Designing a minibinder for a DUF2173 protein

This site on the DUF2173 domain-containing protein from Sulfolobaceae poses a mixed chemical problem. An exposed strand edge offers backbone hydrogen bonds, while nonpolar side chains lie among charged ones that are costly to bury. Every structure and change in binding described here is computed from modelled interfaces, not measured.

Target sequence: MAYQDIPGLIGVYKISGNTVSKIYGEDLKMDPNKLVSILMENMRIGEEEYKKLGYGPFLGFAMILDNVGIAYLNETIIVVDAVKTDWSKVLEELRKGVVTA

Starting binder, 69 residues: LNPKDKAKVLLEAEDGNILEIVFEDGVITISFIDGTPEMNKKVPLLSEKKLERLIKNAIDLLKELDGEN

Modelled complex:
């Protein structure tokens, strides 16, 4: 419901154990194992580097190349058209996913 | 890293601080979004090699996603 309010949304996915599930939108068009591997490495880097700054704790990240954006937080992945999207709404929805099961 | 690639990574902390890492023209630039000068003075504590890896990972991933769109 709230995902539909994100302009430029392409897909929403969730990591559960060793699998990636589509929650909303288009099918994932890459190897899910490669996706998870890259996201986990960047989560580790982000956490290590943020500790050096004394701010935090680190929550998650977004990555942008040309017109494609991907955000990851709390085991939830959102893929968007980076030109069309509203990053504030993307972040808001990712943080809501933290709250309760 | 290919100097023609342009990529951005945003690292968000629970307190709302956002560290922006930009790769453009072969150069990595790092700062806090809306950060104070004192916050930005801590940026040199970060490992350039680790952030380069983070940017490379982002580029590799997004090129694969973009190529299927």
């Amino acid at each position: 419901m709230a995902y539909q309010d994100i302009p430029g949304l392409i897909g929403v996915y969730k990591i559960s154990g060793n699998t990636v599930s589509k929650i909303y939108g288009e099918d994932l068009k890459m190897d899910p194992n490669k996706l998870v591997s890259i996201l986990m490495e960047n989560m580790r880097i982000g956490e290590e580097e943020y500790k050096k700054l004394g701010y935090g704790p680190f929550l998650g990240f977004a990555m942008i190349l040309d017109n494609v954006g991907i955000a990851y937080l709390n085991e939830t992945i959102i893929v968007v058209d980076a030109v069309k999207t509203d990053w504030s709404k993307v972040l808001e929805e990712l943080r809501k996913g933290v709250v309760t099961a | 890293l290919n100097p023609k690639d342009k990529a951005k990574v945003l690292l968000e902390a629970e307190d709302g601080n956002i560290l922006e890492i930009v790769f453009e023209d072969g150069v990595i630039t790092i700062s806090f979004i809306d950060g104070t000068p004192e916050m930005n003075k801590k940026v040199p504590l970060l490992s350039e090699k680790k952030l380069e890896r983070l940017i490379k990972n982002a580029i590799d991933l997004l090129k694969e996603l973009d190529g299927e769109n």

Each mutant is built on the best design so far and compared with it, and its edits carry forward only if it comes out ahead. Edited residues belong to the binder, and the residues they touch belong to the target.

What happens with Leu65 to Tyr and Asp66 to Leu, in the binder's second helix, where the old residues touch Met30 and Val68 respectively?

Prediction: The mutant comes out ahead, and both edits are kept. Tyr65 reaches Lys29, Met30, Val68 and Val79, while Leu66 stays against Val68. Better coverage of this largely nonpolar patch may explain the gain, though neither edit is isolated.

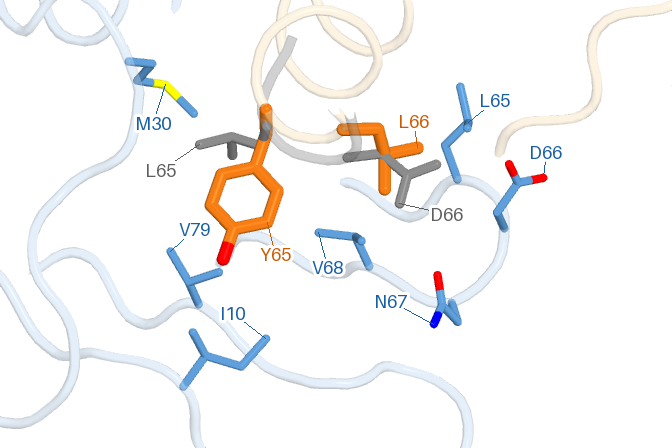
Leu65 to Tyr and Asp66 to Leu, with old side chains gray, new ones orange, and target residues including Met30, Val68 and Val79 blue. These views use one predicted model apiece and draw its polar contacts as dashes; the text goes by what most predictions agree on, which may be fewer bonds.

First-helix Met39 rests on Tyr55, and second-helix Leu54 on Asn42 and Ile45. How do Met39 to Arg and Leu54 to Phe fare?

Prediction: They come out level. Those contacts persist and Phe54 adds Phe61, without evident benefit.

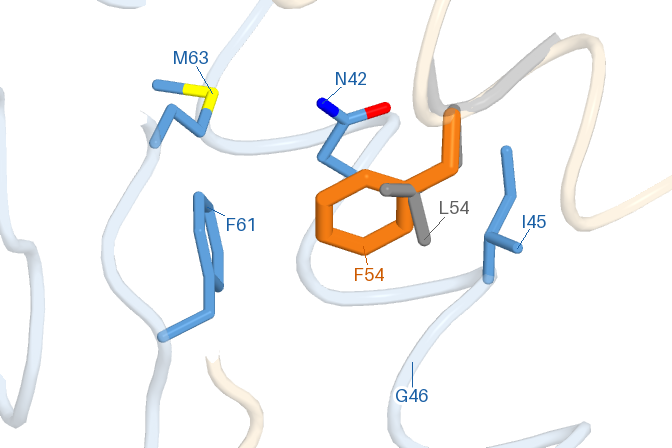
Leu54 to Phe near target Asn42, Ile45 and Phe61.

First-strand Glu12 pairs with the target's strand edge, touches Leu91 and forms a salt bridge with Arg95, while second-helix Ala58 touches Met63. What follows from Glu12 to Gln and Ala58 to Leu?

Prediction: This pair comes out behind. Gln12 keeps the backbone pairing but trades Leu91 and Arg95 for Leu59, and Leu58 adds Phe61. The trade may be poor, or the larger leucine may crowd the helix.

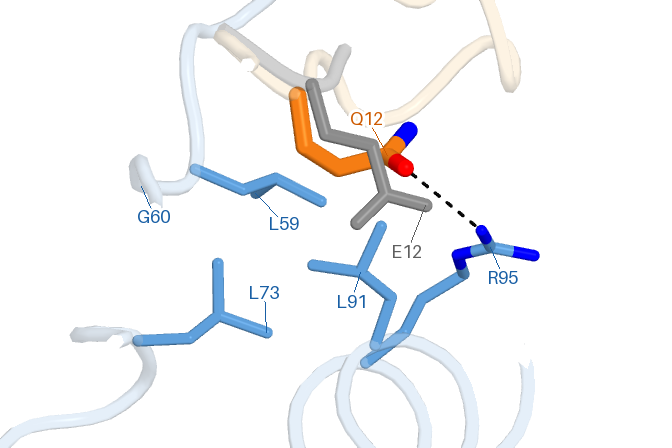
Glu12 to Gln near target Leu59, Leu91 and Arg95.

What does Ser47 to His do in a loop whose backbone hydrogen-bonds to Glu49?

Prediction: The result is a tie. The bond survives, presumably because it needs no particular side chain.

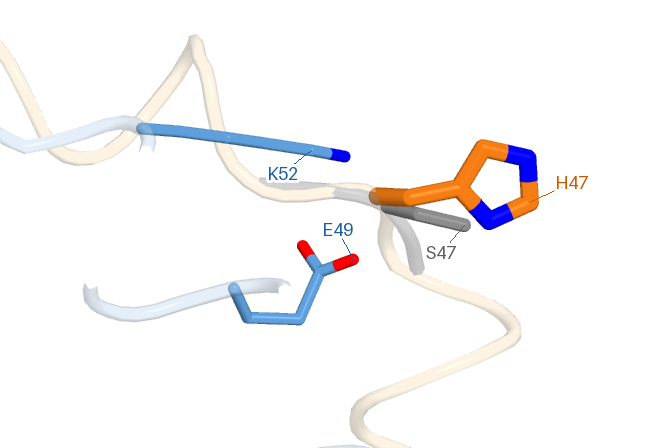
Ser47 to His near target Glu49 and Lys52.

Loop residue Leu46 lies against Glu49 and Leu53, and Tyr65 covers the Met30 patch. How about Leu46 to Arg with Tyr65 to Leu?

Prediction: The mutant falls far behind. Arg46 finds no lasting partner, and binder Leu65 keeps only Met30 and Val79. Lost nonpolar packing is a likely cause, with each edit's share unknown.

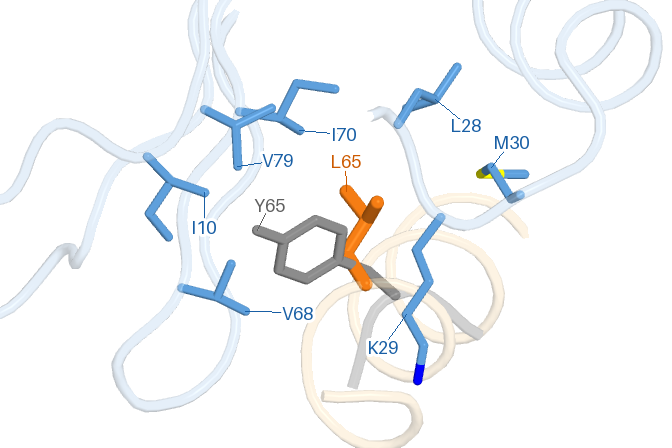
Tyr65 to Leu near target Lys29, Met30, Val68 and Val79.

Second-helix Glu64 touches Met30, bonds to the Asp31 backbone and pairs with Lys34, next to Tyr65 on its patch. What comes of Glu64 to Asp and Tyr65 to Glu?

Prediction: Together they come out even. Asp64 retains the Lys34 salt bridge, and Glu65 touches Met30 and Val68. The ring seems dispensable here, although opposing effects could cancel.

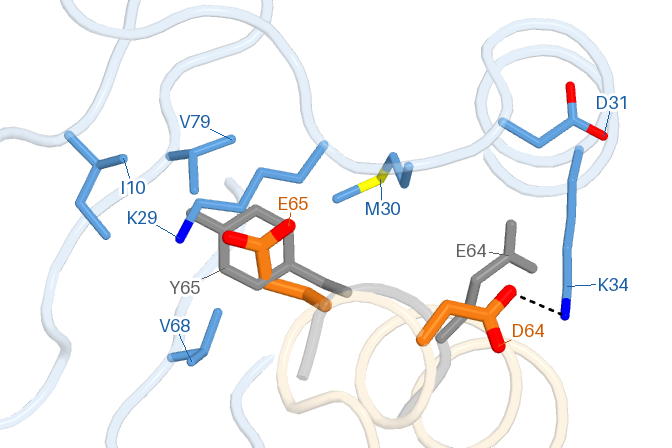
Glu64 to Asp and Tyr65 to Glu near target Met30, Lys34 and Val68.

Loop residue Glu14 lies on Pro57 and Leu59, with backbone bonds to Pro57 and Arg95. Does Glu14 to Phe matter?

Prediction: It comes out level. Phe14 keeps the same contacts, suggesting that the charge contributes little.

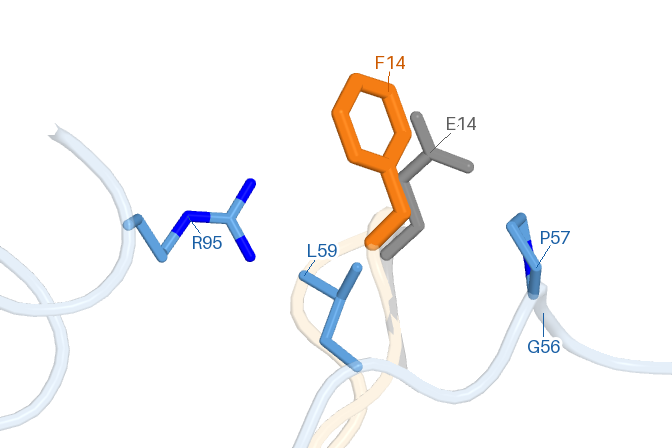
Glu14 to Phe near target Pro57, Leu59 and Arg95.

First-strand Ala13 touches Tyr50, while second-helix Arg53 touches Ile45 and pairs with Glu41. Where do Ala13 to Ser and Arg53 to Glu land?

Prediction: Neither ahead nor behind. Ser13 adds a hydrogen bond to Tyr50, while Glu53 loses the salt bridge and puts like charge near Glu41. The effects may offset each other, or both may be small.

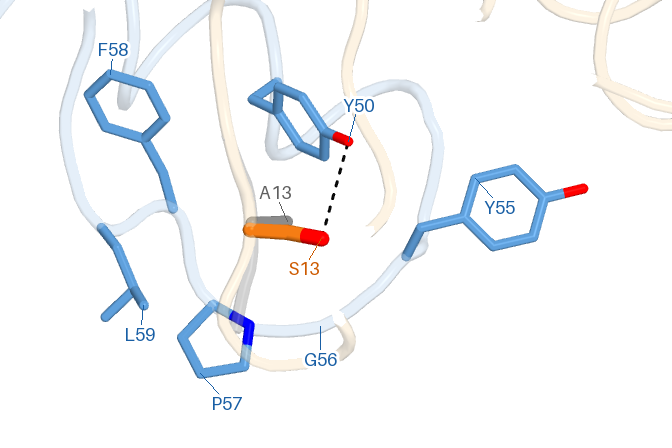
Ala13 to Ser near target Tyr50 and Phe58.

What about Glu12 to Phe, at the strand position that touches Leu91 and pairs with Arg95?

Prediction: Phenylalanine comes out ahead and is carried forward. It preserves the backbone bonds to Leu59 and Gly60 and lies against Gly60, Phe61, Ala62 and Leu91. Covering this nonpolar surface, which glutamine does not do, probably more than repays the lost salt bridge.

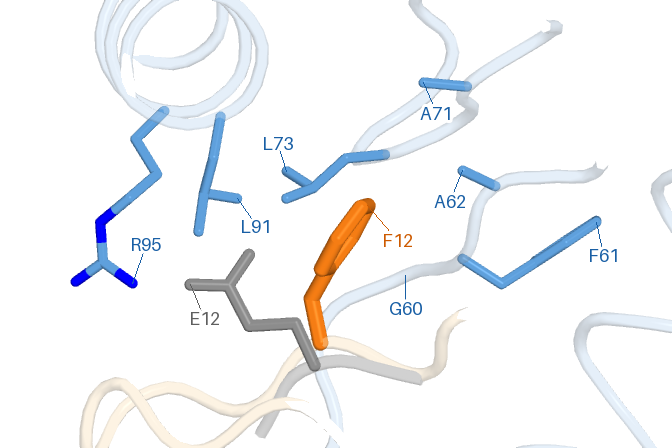
Glu12 to Phe near target Gly60, Phe61, Ala62 and Leu91.

First-strand Ala7 only grazes Ile64, and terminal Asn69 grazes Lys29. What results from Ala7 to Met and Asn69 to Leu?

Prediction: The two designs finish even. Met7 reaches target Met63, Ile64 and Leu65, while Leu69 has no stable partner. The contacts do not explain why the added packing brings nothing.

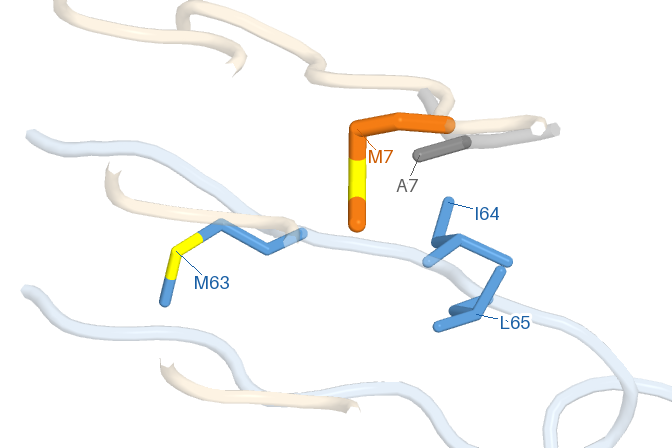
Ala7 to Met near target Met63, Ile64 and Leu65.

First-strand Lys8 meets Ile64 through backbone bonding and packing. How does Lys8 to Met compare?

Prediction: It comes out level with both interactions intact, probably because either long side chain can lie along isoleucine.

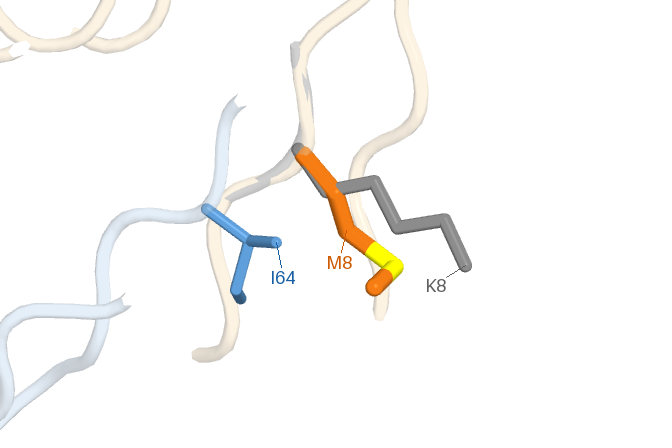
Lys8 to Met beside target Ile64.

Second-helix Asn57 touches Ile38 and hydrogen-bonds to Glu41 and Asn42. What is the effect of Asn57 to Phe?

Prediction: The standing is unchanged. Phe57 rests against those residues and Ile45, so packing may make up for the missing hydrogen bonds.

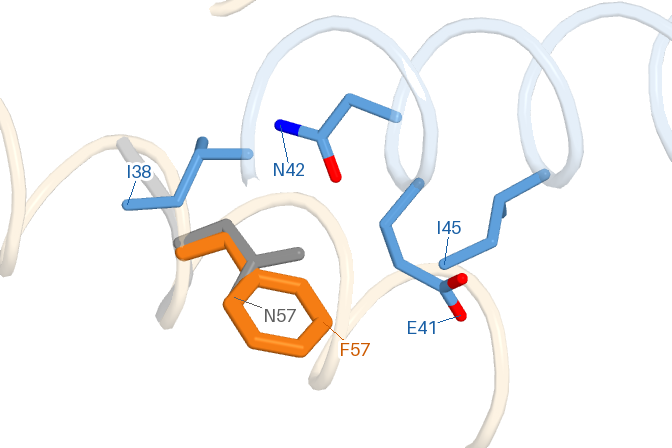
Asn57 to Phe near target Ile38, Glu41, Asn42 and Ile45.

First-strand Leu11 sits against Gly46, Tyr50 and Phe58. How does Leu11 to Gln do?

Prediction: This mutant comes out even. Gln11 still touches both aromatic residues, perhaps because it is close to leucine in size.

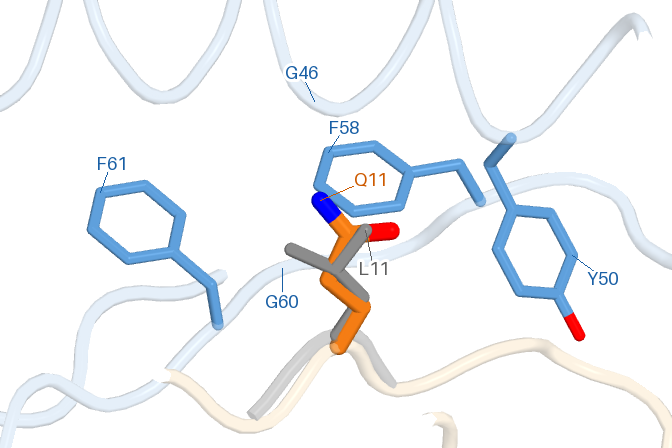
Leu11 to Gln near target Gly46, Tyr50 and Phe58.

Second-strand Asn17 scarcely reaches Tyr50 and Tyr55, while Glu64 pairs with Lys34 and bonds to the backbone of the like-charged Asp31. What do Asn17 to Ser and Glu64 to Asp bring?

Prediction: The pair comes out ahead, and both edits stay. Ser17 hydrogen-bonds to Tyr50 through backbone and side chain, and Asp64 keeps Lys34 while leaving Asp31. The new bonds or reduced repulsion could be responsible, as neither edit is tested alone.

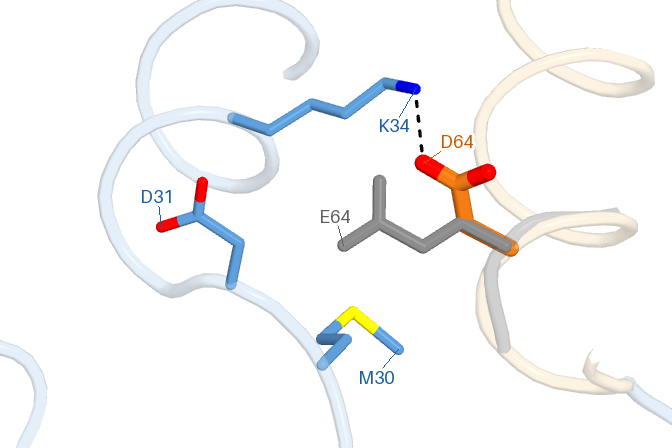
Glu64 to Asp near target Met30, Asp31 and Lys34.

Leu11 now touches Tyr50 and Phe58, and second-helix Lys63 brushes target Leu65. What happens with Leu11 to Trp and Lys63 to Glu?

Prediction: This combination comes out behind. Trp11 adds Gly46 and Glu49, and Glu63 remains peripheral, but binder Ser17 loses its backbone bond to Tyr50. The bulky ring may disturb the fit around that tyrosine, though the charge reversal could contribute.

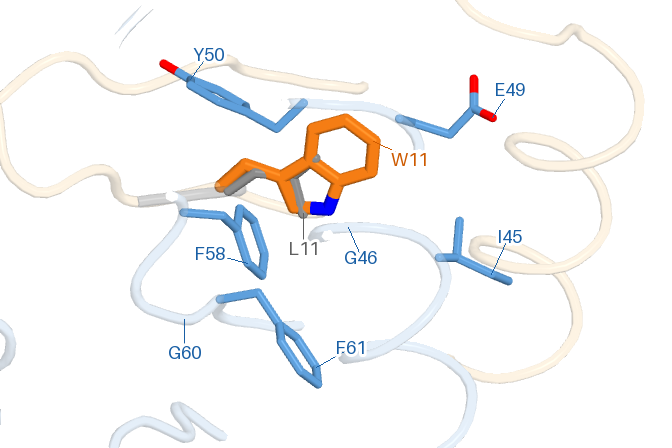
Leu11 to Trp near target Gly46, Glu49, Tyr50 and Phe58.

In the binder's loops, Ser47 bonds to Glu49, and Glu68 lies near the like charge of target Asp66. Do Ser47 to Arg and Glu68 to Leu shift the result?

Prediction: They come out level. Arg47 keeps the backbone bond, and Leu68 hardly meets the target, so the repulsion removed is probably weak.

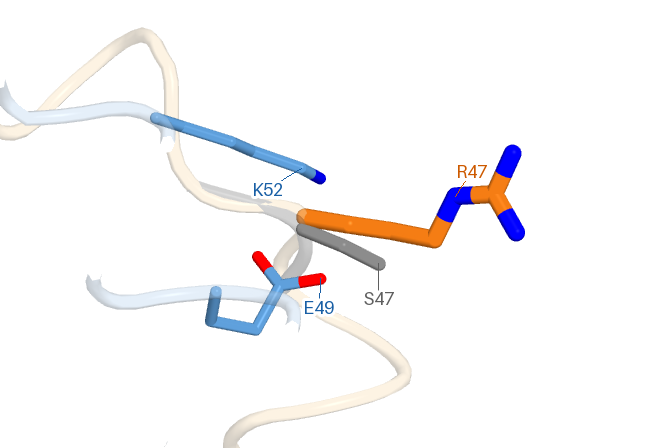
Ser47 to Arg near target Glu49 and Lys52.

First-helix Glu38 skims Tyr55, while Asn57 touches Ile38 and bonds to Glu41 and Asn42. What of Glu38 to Gln and Asn57 to His?

Prediction: The comparison ends even. Gln38 stays marginal, and His57 lies on Ile38 and Glu41 while bonding to Asn42, apparently an adequate substitute.

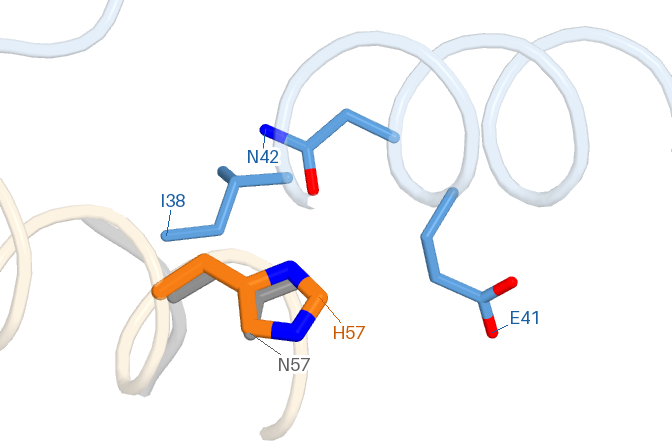
Asn57 to His near target Ile38, Glu41 and Asn42.

Leu46 contacts Glu49 and Leu53, and Leu66 contacts target Asp66 and Val68. How do Leu46 to Asn and Leu66 to Ile fare?

Prediction: They come out far behind. Asn46 loses both partners and only brushes Lys52, whereas Ile66 keeps its contacts and adds target Leu65. Both mutants that replace Leu46 suffer heavily, which implicates that leucine, although each carries another edit.

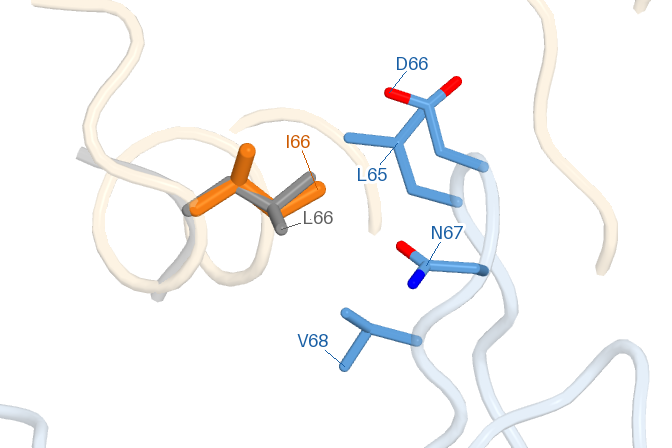
Leu66 to Ile near target Leu65, Asp66 and Val68.

The best design overall combines Glu12 to Phe, Asn17 to Ser, Glu64 to Asp, Leu65 to Tyr and Asp66 to Leu. It comes out far ahead of the start in the prediction, with a confidently modelled interface.

Final sequence: LNPKDKAKVLLFAEDGSILEIVFEDGVITISFIDGTPEMNKKVPLLSEKKLERLIKNAIDLLKDYLGEN

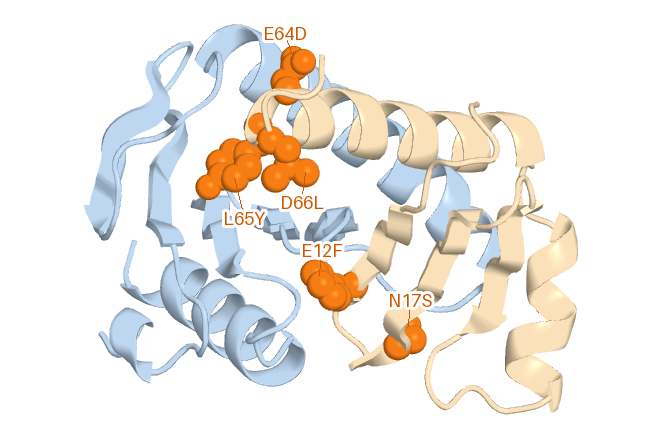
The final complex, with the target pale blue, the binder pale orange and side chains that differ from the start as orange spheres.

The predictions favor a binder whose first strand pairs with the target's edge from Leu59 to Ile64, and whose second helix lays leucines on target Ile38, Ile45 and Met63. The clearest preference is for phenylalanine at binder position 12, and leucine at 46 appears important for covering target Leu53. Tyr65 with Leu66 on the nonpolar patch is favored as a pair, as are the short polar Ser17 and Asp64, facing target Tyr50 and Lys34.

Binder positions 8, 14 and 47, which bond through their backbones, tolerate the replacements tried, as does 57. On the evidence of paired edits, the predictions argue against a polar or charged residue at 46, tryptophan at 11 with glutamate at 63, and glutamine at 12 with leucine at 58.